Ranking minibinder substitutions against a Nudix hydrolase domain

The target is a Nudix hydrolase domain-containing protein.

Target sequence: MDELLDILTPEGQLTGKTCLKSEAHQKGYYHQTVHAWFYTTHRKVLLQKRASIKQVFPNLWDVSVAGHIGAGEPILSAAAREVKEEIGLTVPKTDFVQVGLRKDEIIHPNGILDNEFKHIFLCKLTKEVSELTMQIGEVDDLQLFDLAILKNTTKHGSFMVPNFKNYYDFIYDKITAAL

Starting binder: QEPKFETDAEQRAGNAELLRQHGLMDENGKLILKSEQDYDRVVMLFMQFKVQHQIESEFGFKDDLNAAVKALQ

Modelled complex:
Amino acid sequence: MDELLDILTPEGQLTGKTCLKSEAHQKGYYHQTVHAWFYTTHRKVLLQKRASIKQVFPNLWDVSVAGHIGAGEPILSAAAREVKEEIGLTVPKTDFVQVGLRKDEIIHPNGILDNEFKHIFLCKLTKEVSELTMQIGEVDDLQLFDLAILKNTTKHGSFMVPNFKNYYDFIYDKITAAL
Amino acid sequence: QEPKFETDAEQRAGNAELLRQHGLMDENGKLILKSEQDYDRVVMLFMQFKVQHQIESEFGFKDDLNAAVKALQ
Repeated sequence: MDELLDILTPEGQLTGKTCLKSEAHQKGYYHQTVHAWFYTTHRKVLLQKRASIKQVFPNLWDVSVAGHIGAGEPILSAAAREVKEEIGLTVPKTDFVQVGLRKDEIIHPNGILDNEFKHIFLCKLTKEVSELTMQIGEVDDLQLFDLAILKNTTKHGSFMVPNFKNYYDFIYDKITAAL
Repeated sequence: QEPKFETDAEQRAGNAELLRQHGLMDENGKLILKSEQDYDRVVMLFMQFKVQHQIESEFGFKDDLNAAVKALQ
């Protein structure tokens, strides 16, 4: 599961160099990721439950799909690939609406140095959850949550992956605007 | 009252000028995307612009980008 990634400067420029994901996390190299948030026209948000075997935040609820952009991989291609891999859904690249771009610098308790430029997408979910296929070892559960409930509970952070800079409030506001 | 790059309008103007200088936007303010790689160039330029100018506001022209992406098919 180790991936080859493009290394970026802290200013967001491609350096022309690559590294393994494990190296990036060990040495704090900047790299790129995608977050794809799926929502329904019935004001629900798809969340994934992180697999119990994951090293960072096992068993917590997270964005519908998240993953690393591979070395030389176009951003929209990476979003579509991660969605197919993690939840078994084929989504046209034109269905991804980029709503954010964030620089996150996180030091995790287990010593992982997670410096990333995060590309944030909304995508409308038109399939039932029962039609999705979870990636073994990455995703232990998929559920739809009421947007209104998420707006009231994520500020406590007890069941969701912790995040910075009012990220969840920003996401839920963007979903609301898209409905 | 300062600095002016912190407003949404000033951020959009700075972004548009950056894109125009790189041939990714025409004189009418329309994005010029001929490939998926042009999408990457647009987003990467905005990422660098945000970091260089310490802009904390969110990505502010998603409707224009989404429209240009649909033109790519």

All structures and outcomes here are computed predictions, not measurements.

Problem: In round 1, the starting binder is the baseline. What does Asp40Met, in its second helix, do?

Solution: The predicted effect is strongly negative. Asp40 rests against target Pro74 and Ile75 and hydrogen-bonds to the Ile75 backbone. Methionine lacks the carboxylate that suits this site, a plausible cause, although the variant cannot be placed reliably on the target.

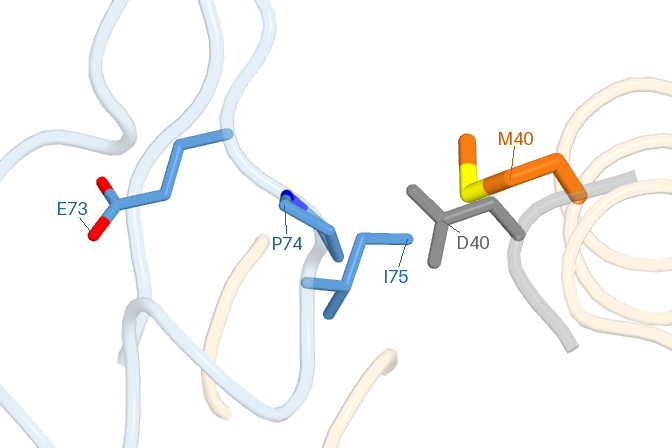
Asp40Met is overlaid on the baseline pose, with the old side chain gray, the new one orange and target Glu73, Pro74 and Ile75 blue. The close-ups each come from a single predicted structure, whose polar contacts are dashed; only those that persist from model to model count as bonds in the text.

Problem: How does Asp40Met + Lys62Asp fare in round 2?

Solution: Again the predicted effect is strongly negative. Lys62, in the binder's third helix, touches target Val99 in the baseline, but the variant has no dependable pose. Because Asp40Met is already damaging alone, the role of Lys62Asp is unclear.

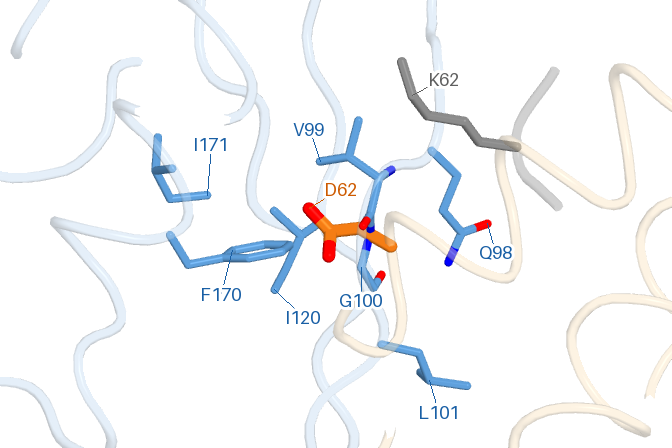
Lys62Asp is overlaid on the baseline pose near target Gln98 to Leu101 and Phe170.

Problem: Round 3 tries Phe46Tyr in the second helix. What follows?

Solution: A large positive effect is predicted, and this becomes the baseline. Phe46 has no consistent contact, and Tyr46, with its added hydroxyl, only grazes target Leu101. Elsewhere, binder Met44 reaches target Gly12, binder Met47 reaches target Arg102, and binder Glu58 moves its salt bridge from target Arg102 to Lys174. Other contacts disappear, so the benefit may be indirect and has no clear single source.

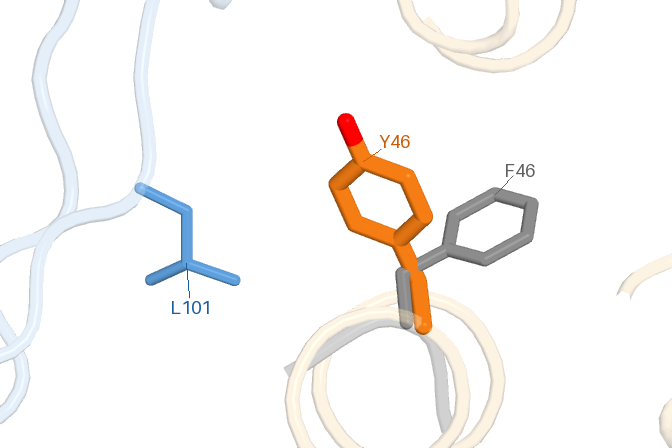
Phe46Tyr is shown beside target Leu101.

Problem: What does the loop substitution Glu6Lys do in round 4?

Solution: Its predicted effect is neutral, and the baseline stays. Neither side chain keeps contact with the target, which probably explains why reversing the charge matters little.

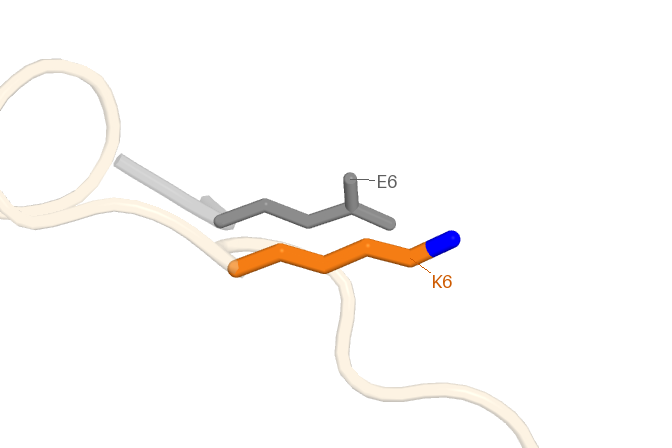
Glu6Lys appears with no target residue close enough to draw.

Problem: How does Val43Leu + Ala71Gln compare in round 5?

Solution: The pair is neutral in the prediction and is not kept. In the second helix, Val43 touches target Ile75, whereas the longer leucine meets target Gln98, Leu101 and His119. Binder Met44 and Gln48 lose contact with target Gly12, perhaps offsetting this. Position 71, in the third helix, has no lasting contact either way.

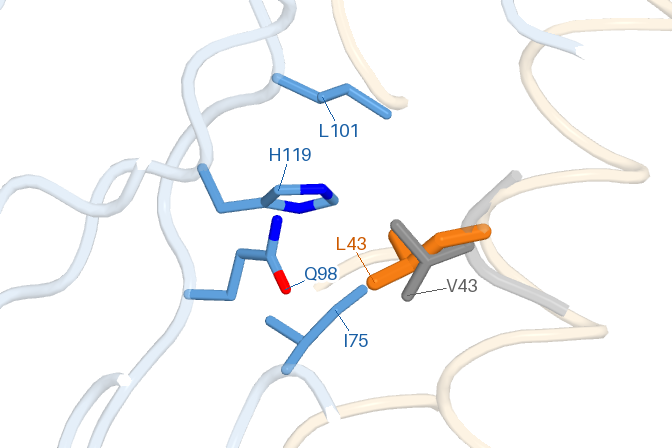
Val43Leu is shown with target Ile75, Gln98, Leu101 and His119.

Problem: Round 6 alters the second and third helices with Tyr39Gln + Asn66Glu. What happens?

Solution: The predicted effect is sharply negative. In the baseline, Tyr39 lies against target Ile75 and Leu76, while Asn66 touches target Val97 and Gln98 and hydrogen-bonds to the latter's backbone. The variant's placement is uncertain. Removing a ring from a hydrophobic patch or replacing an amide with an acid could each be responsible.

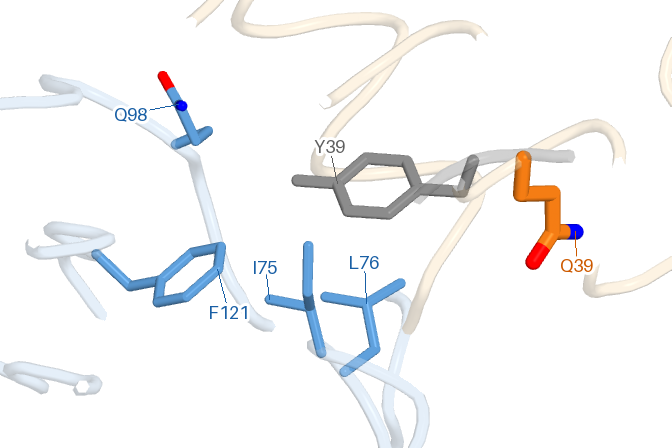
Tyr39Gln is overlaid on the baseline pose near target Ile75, Leu76, Gln98 and Phe121.

Problem: What comes of Asp40Glu in round 7?

Solution: A strongly negative effect is predicted. Glutamate keeps the charge, the contacts with target Pro74 and Ile75, and the backbone hydrogen bond, so these do not explain the drop. Its extra methylene may shift the helix, since binder Glu36 loses a hydrogen bond to target Ser77 and binder Tyr39 leaves target Ile75.

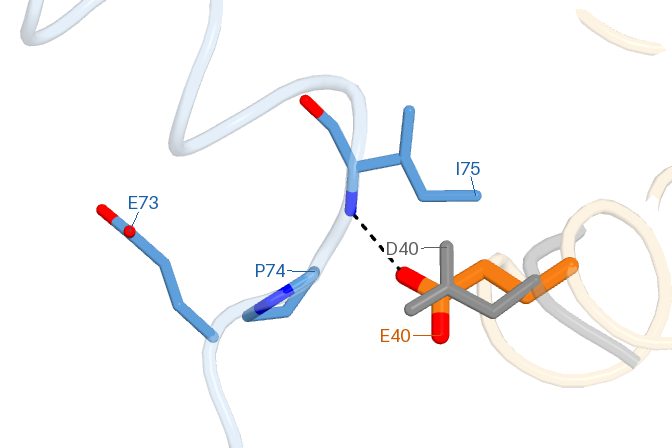
Asp40Glu is shown beside target Glu73, Pro74 and Ile75.

Problem: Round 8 introduces Lys62Phe + Ala71Gln. How does it rank?

Solution: The predicted effect is strongly positive, and both substitutions join Tyr46 in the baseline. Lys62 touches target Val99 but sits near target Lys174, another positive charge. Phenylalanine removes that likely repulsion and spreads across target Gln98, Val99, Gly100 and Leu101, a stretch of strand. Gln71 makes no stable contact, which points toward position 62, though this round does not separate the two.

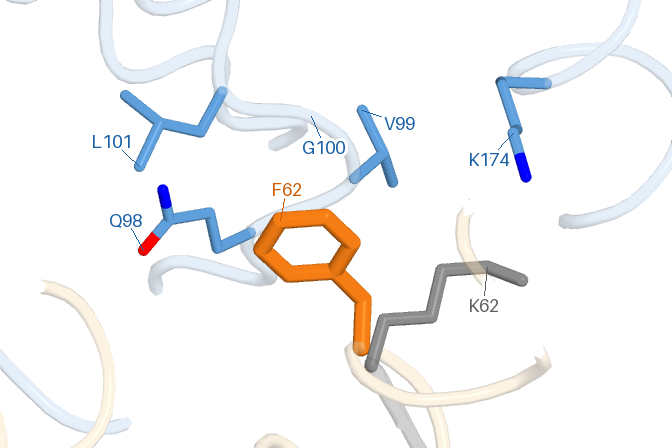
Lys62Phe is shown with target Gln98 to Leu101 and Lys174.

Problem: What does Asp40Leu + Phe62Tyr do in round 9?

Solution: Together they have a large negative predicted effect. Leu40 touches target Leu14 and Ile75, but its side chain cannot hydrogen-bond as aspartate does. Tyr62 retains most of the strand contacts and hydrogen-bonds to the backbone of target Leu101. Position 40 is therefore the likelier cause, without being isolated.

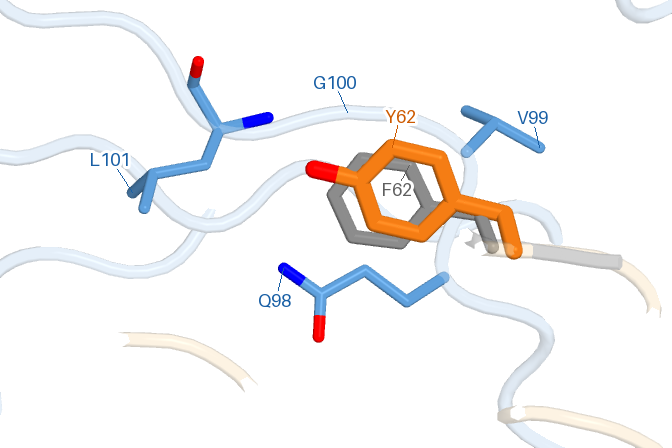
Phe62Tyr is shown along target Gln98 to Leu101.

Problem: In round 10, where does Asp40Trp + Gln73Leu land?

Solution: Its predicted effect is strongly negative. Tryptophan reaches target Leu14 and hydrogen-bonds to target Gln32, but gives up the bond to the target's Ile75 backbone. At the binder's tail, Leu73 replaces a hydrogen bond to target Thr94 with simple packing. Either lost bond may outweigh the new contacts.

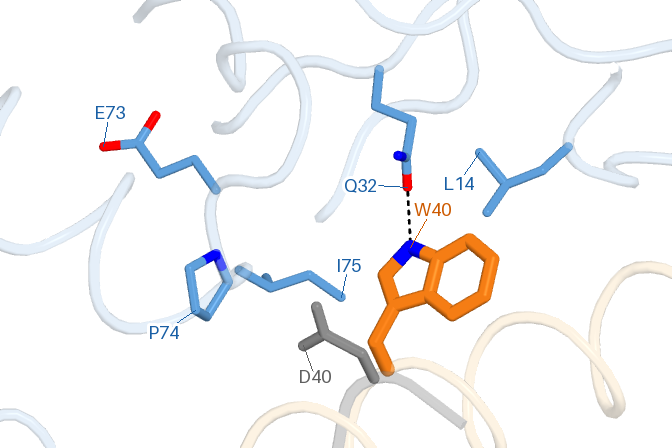
Asp40Trp is shown among target Leu14, Gln32, Pro74 and Ile75.

Problem: Round 11 applies Glu6Lys to the current baseline. What results?

Solution: The predicted effect is again neutral. This loop position still does not engage the target, and Glu6 stays.

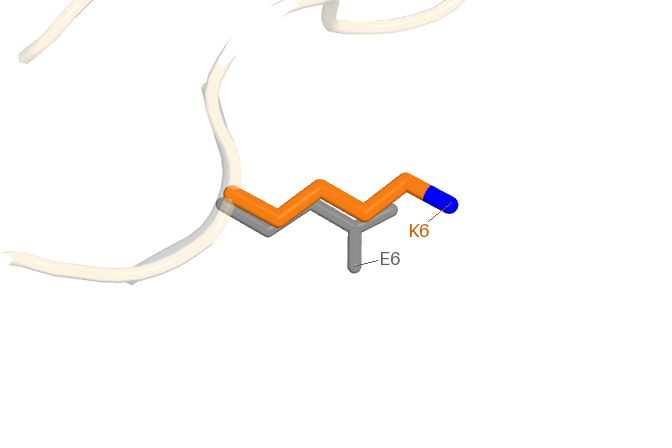
Glu6Lys is shown without any nearby target residue.

Problem: How does Met47Gln + Glu58Asp perform in round 12?

Solution: No appreciable effect is predicted, so neither is kept. In the second helix, Met47 touches target Leu101 and Phe117, while the more polar glutamine keeps only Leu101. In the binder's loop, the shorter Asp58 loses the salt bridge to target Lys174 and just brushes target Val99. Both lost contacts appear dispensable here.

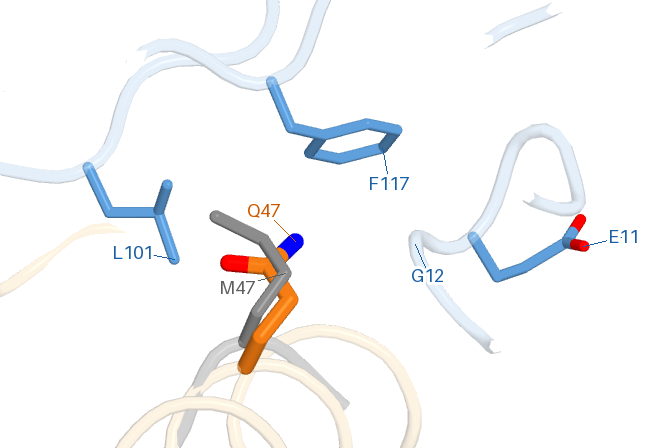
Met47Gln is shown with target Glu11, Gly12, Leu101 and Phe117.

Problem: What is the effect of Leu31Ile in round 13?

Solution: It is predicted to be neutral, leaving the baseline unchanged. The two hydrophobic isomers occupy a binder loop, and neither holds a contact with the target.

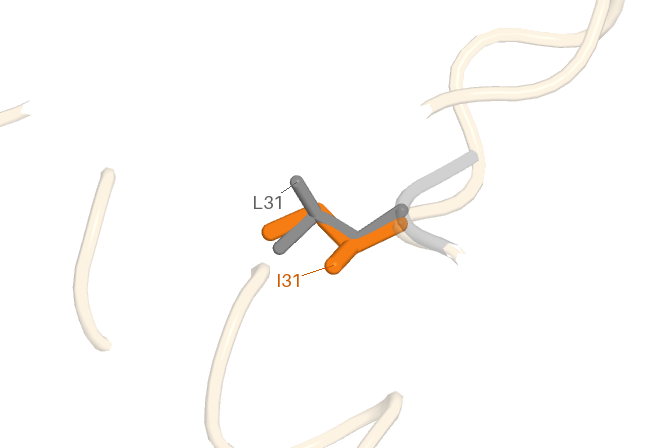
Leu31Ile appears with no target residue in drawing range.

Problem: Round 14 tests Val43Leu alone. How does it do?

Solution: Once more the predicted effect is neutral, and Val43 remains. Leucine keeps the contact with target Ile75 and adds target Gln98, Leu101 and His119. Touching more residues does not necessarily improve a design.

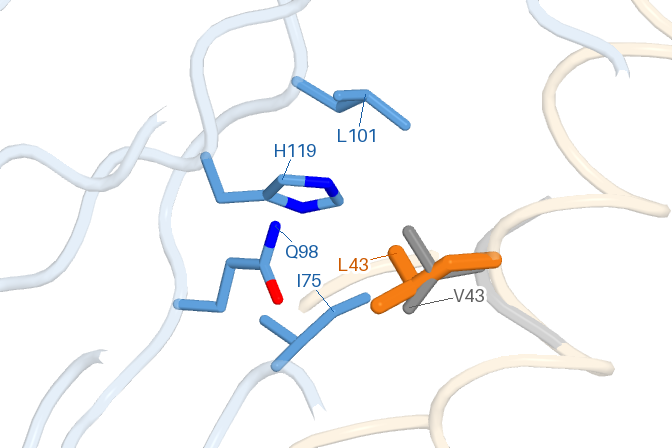
Val43Leu is shown among target Ile75, Gln98, Leu101 and His119.

Problem: What does Leu72Val, in the third helix, do in round 15?

Solution: The predicted effect is negligible, and the baseline holds. Leu72 only skims target Leu76 and Thr94, so little seems lost when the shorter valine falls out of reach.

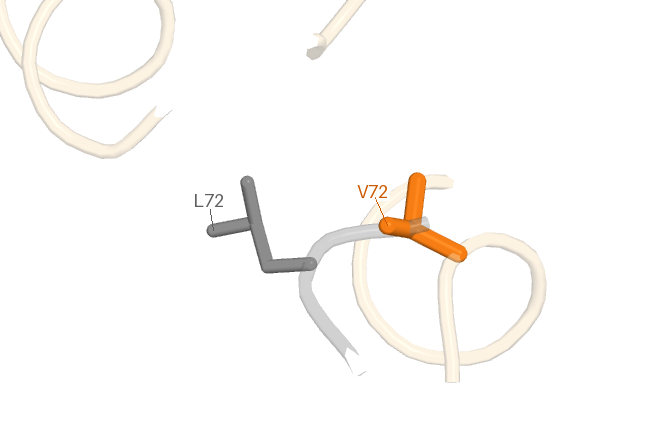
Leu72Val is shown with the old binder overlaid on the new pose and no target residue close enough to draw.

Problem: How does Phe62Ala fare in round 16?

Solution: A negative effect is predicted, so Phe62 stays. Where the ring spans target Gln98 to Leu101, alanine scarcely reaches Gln98 and Val99. Binder Glu58 also loses its salt bridge to target Lys174. Both side chains are uncharged, suggesting that the ring contributes beyond removing lysine's charge.

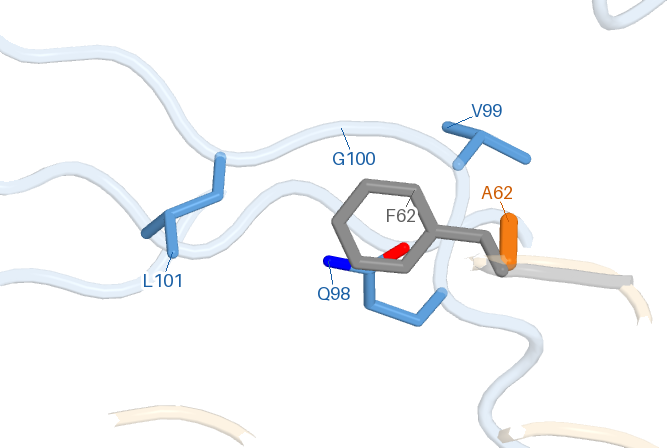
Phe62Ala is shown along target Gln98 to Leu101.

The best design overall comes from round 8 and carries Phe46Tyr + Lys62Phe + Ala71Gln, with a strongly positive predicted effect relative to the start.

Final binder: QEPKFETDAEQRAGNAELLRQHGLMDENGKLILKSEQDYDRVVMLYMQFKVQHQIESEFGFFDDLNAAVKQLQ

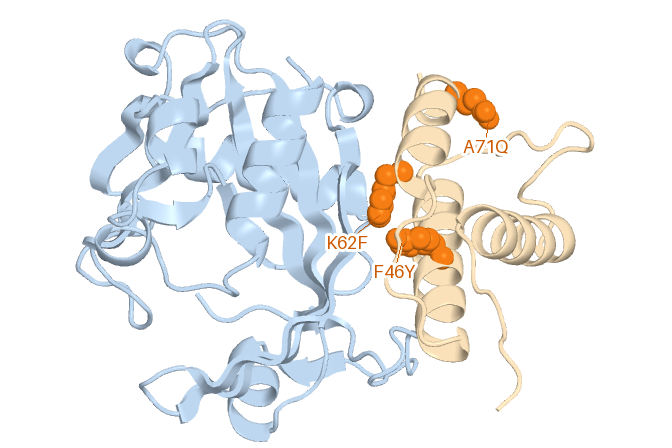
The final complex shows the target in pale blue and the binder in pale orange, with the substituted side chains as orange spheres.

The predictions favor a binder that grips two parts of this target. Around target Pro74 to Ser77, they favor the binder's short, acidic Asp40, hydrogen-bonded to the backbone. Binder Glu36 and the aromatic Tyr39 make contacts alongside it, though neither is tested alone. Along the target strand from Val97 to Leu101, they favor phenylalanine at binder position 62, with binder Asn66 supplying a backbone hydrogen bond. Tyrosine is preferred to phenylalanine at binder position 46 despite little direct contact.

Binder positions 6, 31, 43, 47, 58 and 72 tolerate the substitutions tried. The predictions argue against replacing Asp40, even with glutamate, shrinking Phe62 to alanine, or combining Tyr39Gln with Asn66Glu.